# An antibody Fv against a DPANN nucleotidyl transferase domain

The site posed a problem of mixed chemistry: exposed hydrophobic side chains lay among charged helical residues and beside an acidic loop. A binder had to cover the nonpolar surface without burying charges or backbone groups that lacked partners. The target was a polymerase nucleotidyl transferase domain-containing protein from the DPANN group.

Target sequence: MGWREDLDRFRGLVEKEYSPEKIILFGSRARGDEFTDSDVDLLIVSEKFENMSFRERMIKMQFLWEGDELLEALCYTPDEFEKKKRQFGIVKKGVEEGIAI

Starting Fv: VH: EVQLVESGGGLVQPGGSLRLSCEASEISFYNNYMNWVRQAPGKGLEWVSIILPFDATYYADSVKGRFTISRDNSKNTMYLQMNSLRAEDTAVYYCARMRGPRGLDFWGQGTLVTVSS VL: QSVLTQPPSVSAAPGQKVTISCSGSSSIPGLLILSWYQQLPGTAPKLLIYDGSKRPSGIPDRFSGSKSGTSATLGITGLQTGDEADYYCGTMDLASLEFVFGGGTKLTVL

Predicted starting complex, target first:
Amino acid sequence: MGWREDLDRFRGLVEKEYSPEKIILFGSRARGDEFTDSDVDLLIVSEKFENMSFRERMIKMQFLWEGDELLEALCYTPDEFEKKKRQFGIVKKGVEEGIAI
Amino acid sequence: EVQLVESGGGLVQPGGSLRLSCEASEISFYNNYMNWVRQAPGKGLEWVSIILPFDATYYADSVKGRFTISRDNSKNTMYLQMNSLRAEDTAVYYCARMRGPRGLDFWGQGTLVTVSS
Amino acid sequence: QSVLTQPPSVSAAPGQKVTISCSGSSSIPGLLILSWYQQLPGTAPKLLIYDGSKRPSGIPDRFSGSKSGTSATLGITGLQTGDEADYYCGTMDLASLEFVFGGGTKLTVL
């Protein structure tokens, strides 16, 4: 229960600062088969990631996270996301299996 | 509750080196952003450095190139390697935790570093 | 140099109210993560207020905070002699991931 409350607070902060077009929870916590120490896996899409490196985006999202779990936030601009979701890989899997939040 | 204990302070000559340690209890290293903050005698607080997940590190301009923050997760310990010490580095050095947007919510009691001939 | 400006001192009588200001320079856009710290004589600092206005568990509601733009205010009501301390504001710049403190305010309870 605690990680879901932490995710709600995180979403509020991200919405305030980055006005994301979408946030998708994926991975084991989206499926409900997580282990105790499983990461929280997110896809975050925002125009405000323009002019930031991919690593810089992840660090800034991580800083907003209050939970005990490691946050794995994959952050894209809308253009990057549209391109990546058509390619084989974690983004396509996340779109197919994830939950919009 | 989180407890932070600093050690390694002492007297050192200008140009010398010293390594501070901060031992943390009951702390998940993935979401605890560890900081060094210093306070010169009779002065205010000065942020020194932070270490983030994946060992991303950031420093105040006053210490860049001279100080290195690091950690050993197997020992729940953070370090500050201080090289090329100057008189103005004399301070009590605190380790402090930041957890997300909450600011510095836990502090150690500090360790004194004196840089003097 | 400090980019957060605080008055060097304030004073008030027991039972009264005091406010402490914290003003950012134009070089720090926004105060997303603003916090206030109390440092009692001879002790480590303690977090009083985070995110501009939120109190951690154990902090009495006589401590309050607000922020607007690049300015913030700490309010203390019902002053007690035990409130005599140094008070610091602090913020993190999310662009540079550097934390900065204000210069500090000495509160005297007379």

Every structure and binding outcome here was computed rather than measured. Residues are numbered sequentially along each chain, not by an antibody scheme. Each step was built on and compared with the reference, the best design up to that point.

## The rim of the site and the middle of CDR-H3

Step 1 gave the binder heavy-chain F54D and light-chain A95K, and it was predicted to bind worse. Heavy-chain Phe54 had grazed target Arg55 and Leu70, and light-chain Ala95 had grazed target Lys60. The variant could not be placed reliably, so repulsion between the lysines remained only a possible cause.

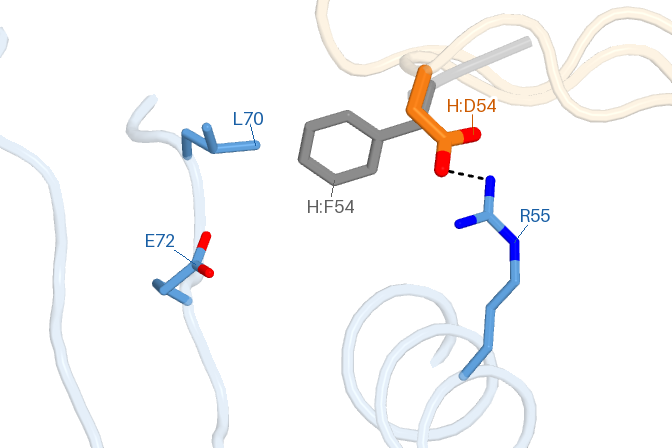
Heavy-chain F54D, with the old side chain gray, the new one orange, and target Arg55, Leu70 and Glu72 blue. Dashes in these pictures mark polar contacts in a single prediction; a bond that most other predictions lack is treated as absent in the text.

Swapped into the reference in step 2, heavy-chain G100M and light-chain A95D impaired predicted binding. Heavy-chain Gly100 had lain lightly against target Phe63, Trp65 and Glu66, where a side chain may not have fitted. Without a dependable structure, neither replacement could be singled out.

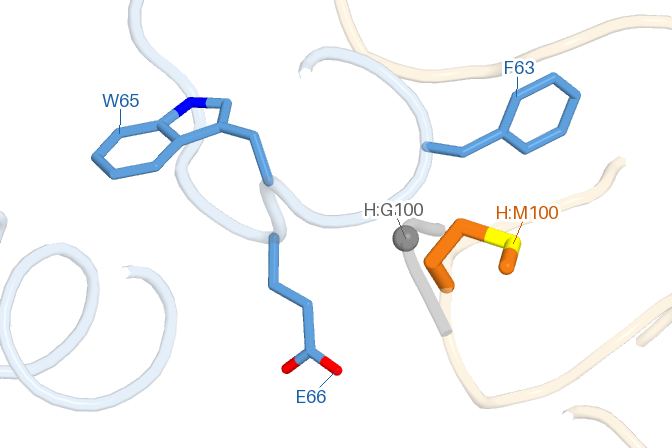
Heavy-chain G100M with target Phe63, Trp65 and Glu66.

For heavy-chain F54K in step 3, the predicted change in binding was essentially nil. The lysine formed a salt bridge with target Glu72, and heavy-chain Pro53 settled against target Leu70. An exposed ion pair may only have repaid its cost in lost hydration. The starting design remained the reference.

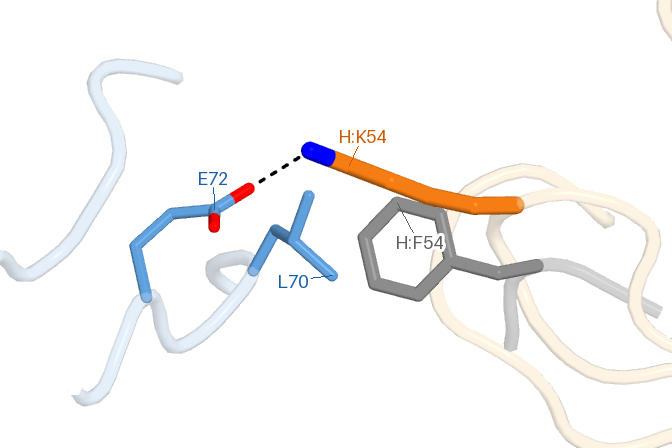
Heavy-chain F54K with target Leu70 and Glu72.

## Target Phe63 and the adjoining acidic loop

In step 4, the model indicated that heavy-chain Y33K strengthened the interface, and it was carried forward. Like the tyrosine, the lysine lay against target Gln62 and Phe63 and hydrogen-bonded to the Gln62 backbone. Heavy-chain Tyr58 gained contact with target Ile59, but the unchanged local contacts did not explain the improvement.

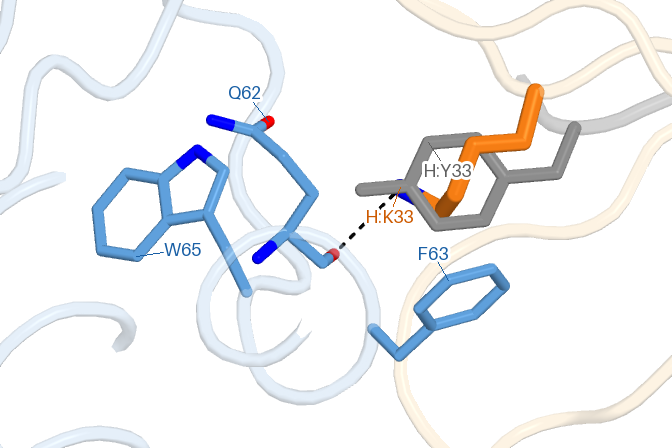
Heavy-chain Y33K with target Gln62, Phe63 and Trp65.

Given heavy-chain R99D in step 5, the binder was expected to bind far worse. The arginine had rested on target Glu66 and formed a salt bridge with Asp68. No reliable arrangement emerged for the aspartate variant, plausibly because it set a negative charge against an acidic loop.

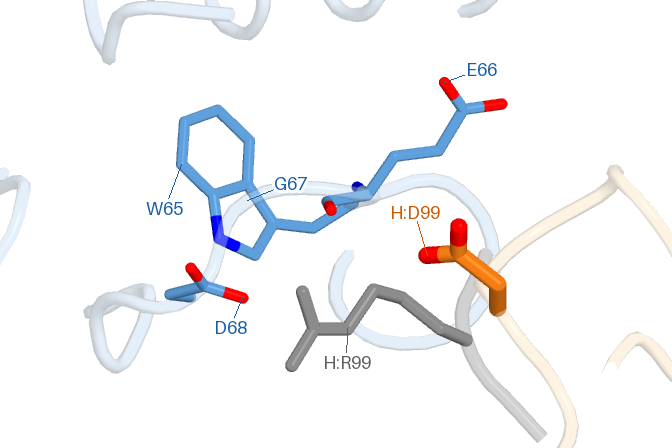
Heavy-chain R99D with target Trp65, Glu66, Gly67 and Asp68.

Introduced together in step 6, heavy-chain R99K and R102S left predicted binding about the same and were not kept. The lysine preserved the contact with target Glu66 and the bridge to Asp68, suggesting that either basic residue could serve. The serine hydrogen-bonded to target Glu66, which heavy-chain Arg102 had only brushed in the reference.

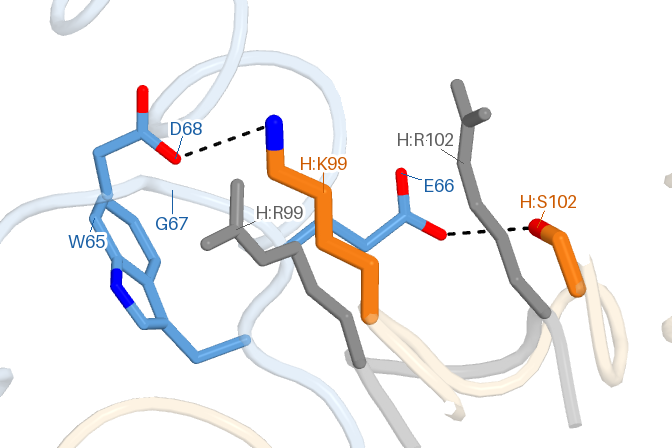
Heavy-chain R99K and R102S with the target loop from Trp65 to Asp68.

For heavy-chain K33L and F54V in step 7, the computed effect was negligible, and the reference stood. The leucine still covered target Phe63 but lost the lysine's contacts with Gln62. The valine gave up the phenylalanine's packing against target Leu70 and Glu72, while heavy-chain Leu52 reached target Ile59. The lysine's hydrogen bond therefore seemed dispensable, at least in this combination.

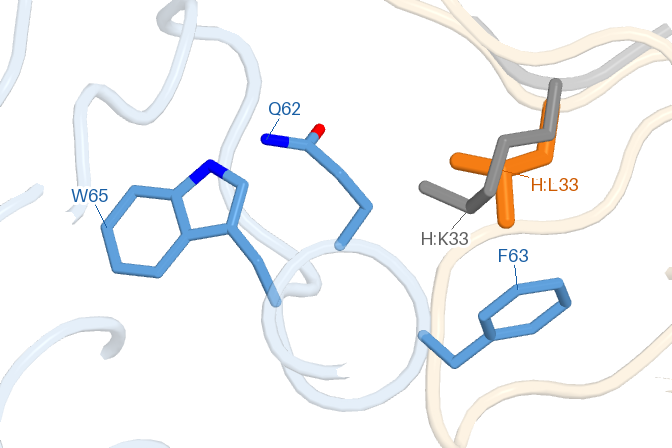
Heavy-chain K33L with target Gln62, Phe63 and Trp65.

## The flanks at CDR-H1 and CDR-L1

In step 8, heavy-chain N31K and light-chain L31N strengthened the modelled interface, and both entered the reference. Heavy-chain Asn31 had hydrogen-bonded to the backbone of target Asp68, whereas the lysine hovered near target Asp37, Asp68, Glu69 and Leu70. Light-chain Asn31 met target Lys16, where the leucine had lacked a steady partner, and heavy-chain Lys33 added a hydrogen bond to the backbone of target Trp65. Attraction to the acidic patch may have helped, but neither replacement was tested alone.

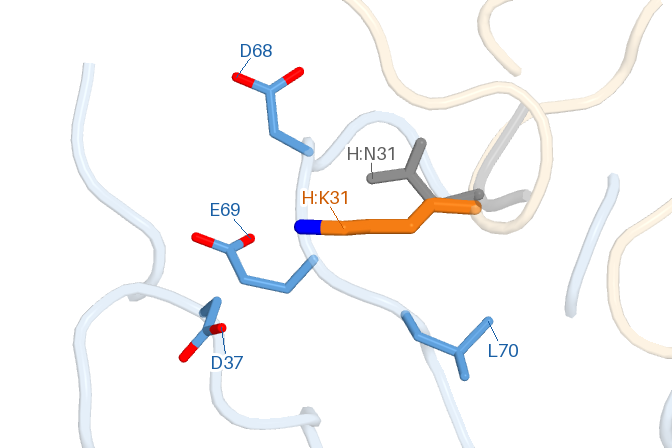
Heavy-chain N31K with target Asp37, Asp68, Glu69 and Leu70.

## CDR-H3 against target Arg9, Phe63 and Glu66

With heavy-chain M98L, R99K and R102S in step 9, the binder was predicted to bind better, and all three were retained. The leucine covered target Phe63 as the methionine had, and the lysine stayed against target Glu66 without the arginine's bridge to Asp68. Heavy-chain Arg102 had paired with target Glu66 but also approached the like charge of target Arg9, whereas the serine hydrogen-bonded to both. Relief of that repulsion was a plausible benefit. Since R99K and R102S had been neutral in step 6, however, M98L or the altered background probably mattered too.

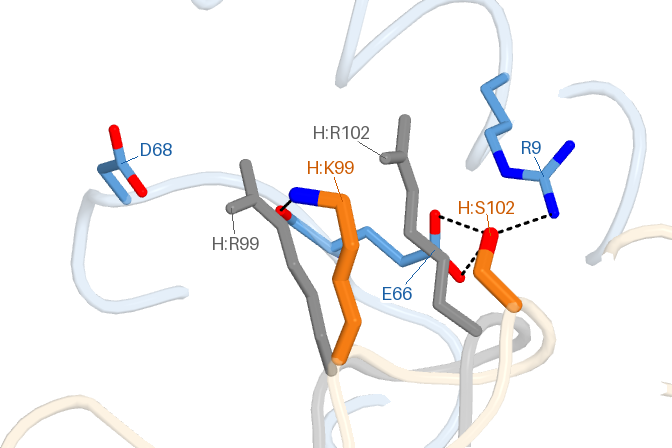
Heavy-chain R99K and R102S with target Arg9, Glu66 and Asp68.

Placed in the new reference in step 10, heavy-chain G100Y severely impaired predicted binding. The ring pressed against target Phe63 and Leu64, where glycine had made little contact. However, heavy-chain Pro101 lost target Leu64, and heavy-chain Ser102 lost its bond to target Arg9. The added bulk apparently displaced its neighbours.

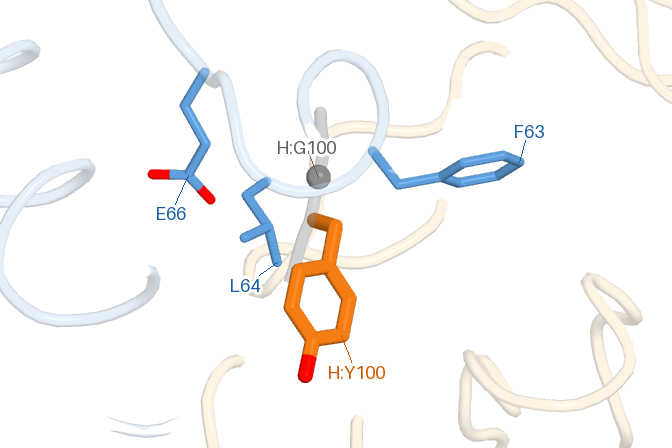
Heavy-chain G100Y with target Phe63, Leu64 and Glu66.

For heavy-chain L98R in step 11, the computed result was a decrease in binding. The leucine had sat against target Phe63, which the arginine only skimmed, and heavy-chain Lys33 lost its packing against target Gln62 and Phe63. A long, charged side chain seemed poorly suited to this nonpolar spot.

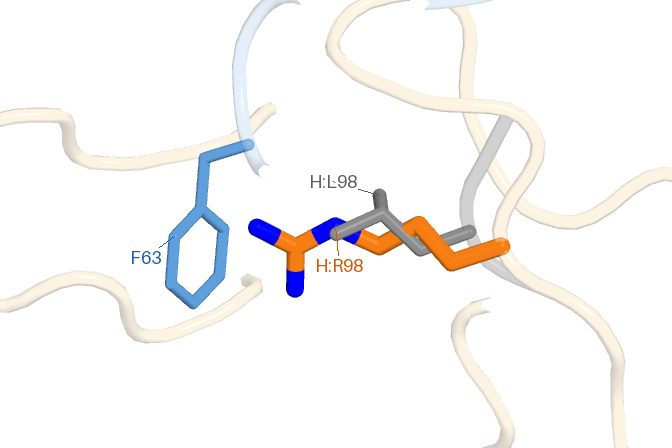
Heavy-chain L98R with target Phe63.

## The loops surrounding CDR-H3

In step 12, the model indicated that heavy-chain F29V, K33L and P53A greatly weakened the interface. The leucine lost the lysine's hydrogen bonds to the backbone of target Gln62 and Trp65, and the alanine traded the proline's contact with target Leu70 for a backbone bond to Gln62. Neither residue at heavy-chain position 29 held the target steadily. Because K33L had been tolerated in step 7, loss of loop support from the phenylalanine or proline was a reasonable but untested explanation.

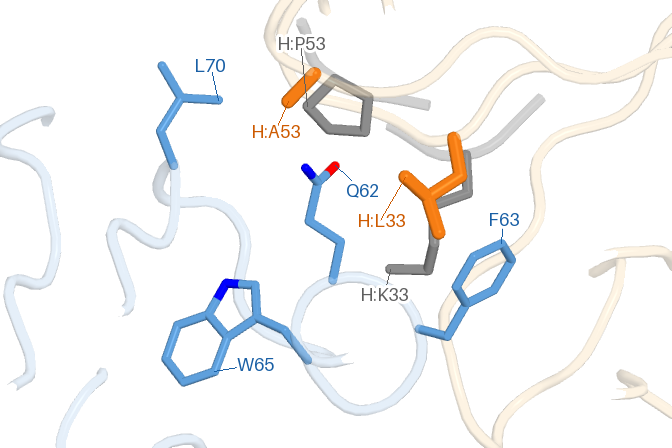
Heavy-chain K33L and P53A with target Gln62, Phe63, Trp65 and Leu70.

Given light-chain E98R in step 13, the binder was expected to bind much as before. Neither side chain engaged the target steadily, which probably explained why reversing the charge mattered so little. The replacement was not kept.

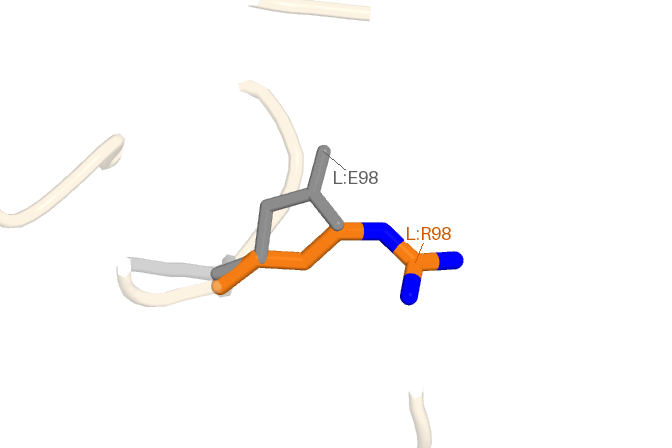
Light-chain E98R, with no target residue near enough to draw.

Swapped in at step 14, heavy-chain L52I did not appreciably alter predicted binding and was also set aside. The leucine had contacted target Phe63, and the isoleucine reached Ile59 and Gln62 as well. Either isomer apparently supplied enough nonpolar surface.

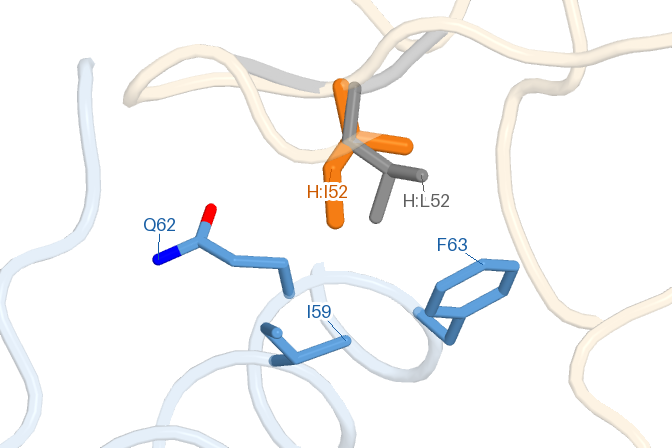
Heavy-chain L52I with target Ile59, Gln62 and Phe63.

## The target's helical face and the tip of CDR-H3

For heavy-chain Y58K and P101A in step 15, the prediction was a decrease in binding. The lysine abandoned the tyrosine's contact with target Ile59. The alanine made a backbone hydrogen bond with target Phe63 but lost the proline's packing against Leu13, Leu64 and Glu66. Either loss could have been responsible.

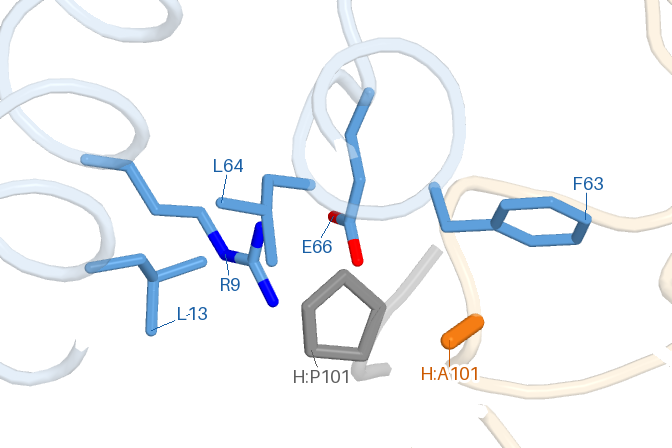
Heavy-chain P101A with target Arg9, Leu13, Phe63, Leu64 and Glu66.

In step 16, heavy-chain K99V and G100R sharply weakened the modelled interface. They removed the lysine that had lain against target Glu66 and put a large side chain where glycine had skirted target Phe63 and Glu66. Crowding would fit the other replacements of this glycine, but the structure was too uncertain to confirm it.

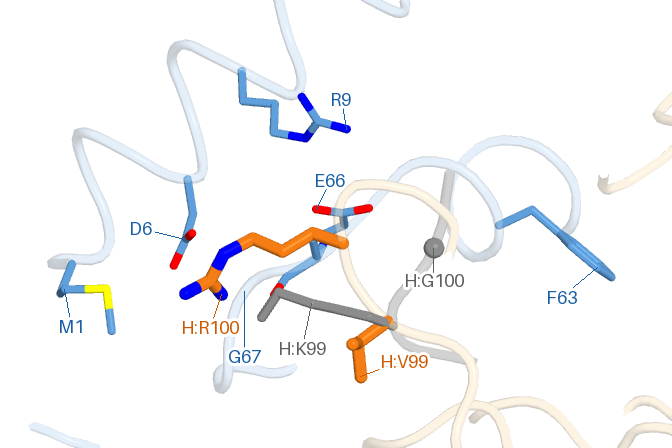
Heavy-chain K99V and G100R laid onto the earlier design's pose, with target Met1, Asp6, Arg9, Phe63, Glu66 and Gly67.

With heavy-chain K99R and S102R and light-chain N31L in step 17, the binder was predicted to bind worse. The restored arginines formed salt bridges with target Asp68 and Glu66, but heavy-chain Arg102 again approached target Arg9. The leucine lost the asparagine's faint contacts with target Lys16 and Glu17. Repulsion, the light-chain reversion or both may have outweighed the recovered bridges.

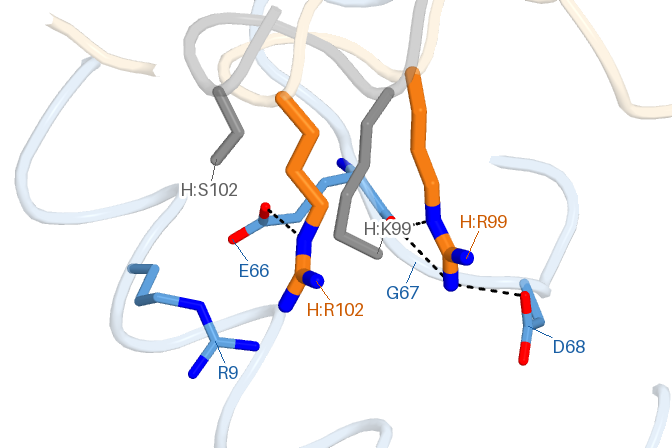
Heavy-chain K99R and S102R with target Arg9, Glu66, Gly67 and Asp68.

## The interface as a whole

The best design was the reference established in step 9, which had a confidently modelled interface and was predicted to bind far better than the start. It carried heavy-chain N31K, Y33K, M98L, R99K and R102S, together with light-chain L31N.

Final Fv: VH: EVQLVESGGGLVQPGGSLRLSCEASEISFYKNKMNWVRQAPGKGLEWVSIILPFDATYYADSVKGRFTISRDNSKNTMYLQMNSLRAEDTAVYYCARLKGPSGLDFWGQGTLVTVSS VL: QSVLTQPPSVSAAPGQKVTISCSGSSSIPGNLILSWYQQLPGTAPKLLIYDGSKRPSGIPDRFSGSKSGTSATLGITGLQTGDEADYYCGTMDLASLEFVFGGGTKLTVL

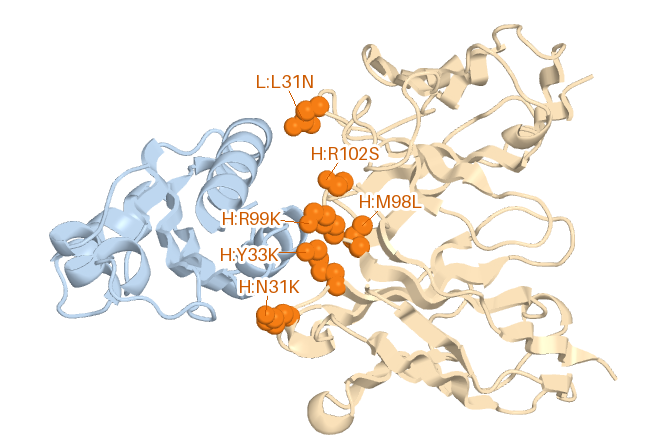
The final complex, with the target pale blue, the binder pale orange, and side chains that differ from the start as orange spheres.

The predictions favored a nonpolar enclosure for target Phe63, built from heavy-chain Ile50, Leu52 and Leu98 and light-chain Met92, Leu94 and Leu97. Heavy-chain Pro101 extended that cover to target Leu13 and Leu64, heavy-chain Tyr58 to target Ile59, and heavy-chain Pro53 to target Leu70. Along the acidic loop, they favored lysine or arginine at heavy-chain position 99 and lysine over tyrosine at 33. Heavy-chain Lys31, light-chain Asn31 and a small, neutral hydrogen-bonding residue at heavy-chain position 102 were supported only in combinations.

On the heavy chain, the predictions argued against an acid at 99, arginine at 98 and bulk in place of Gly100, and less directly against a positive charge beside target Arg9. Extra salt bridges alone were a poor guide to predicted binding.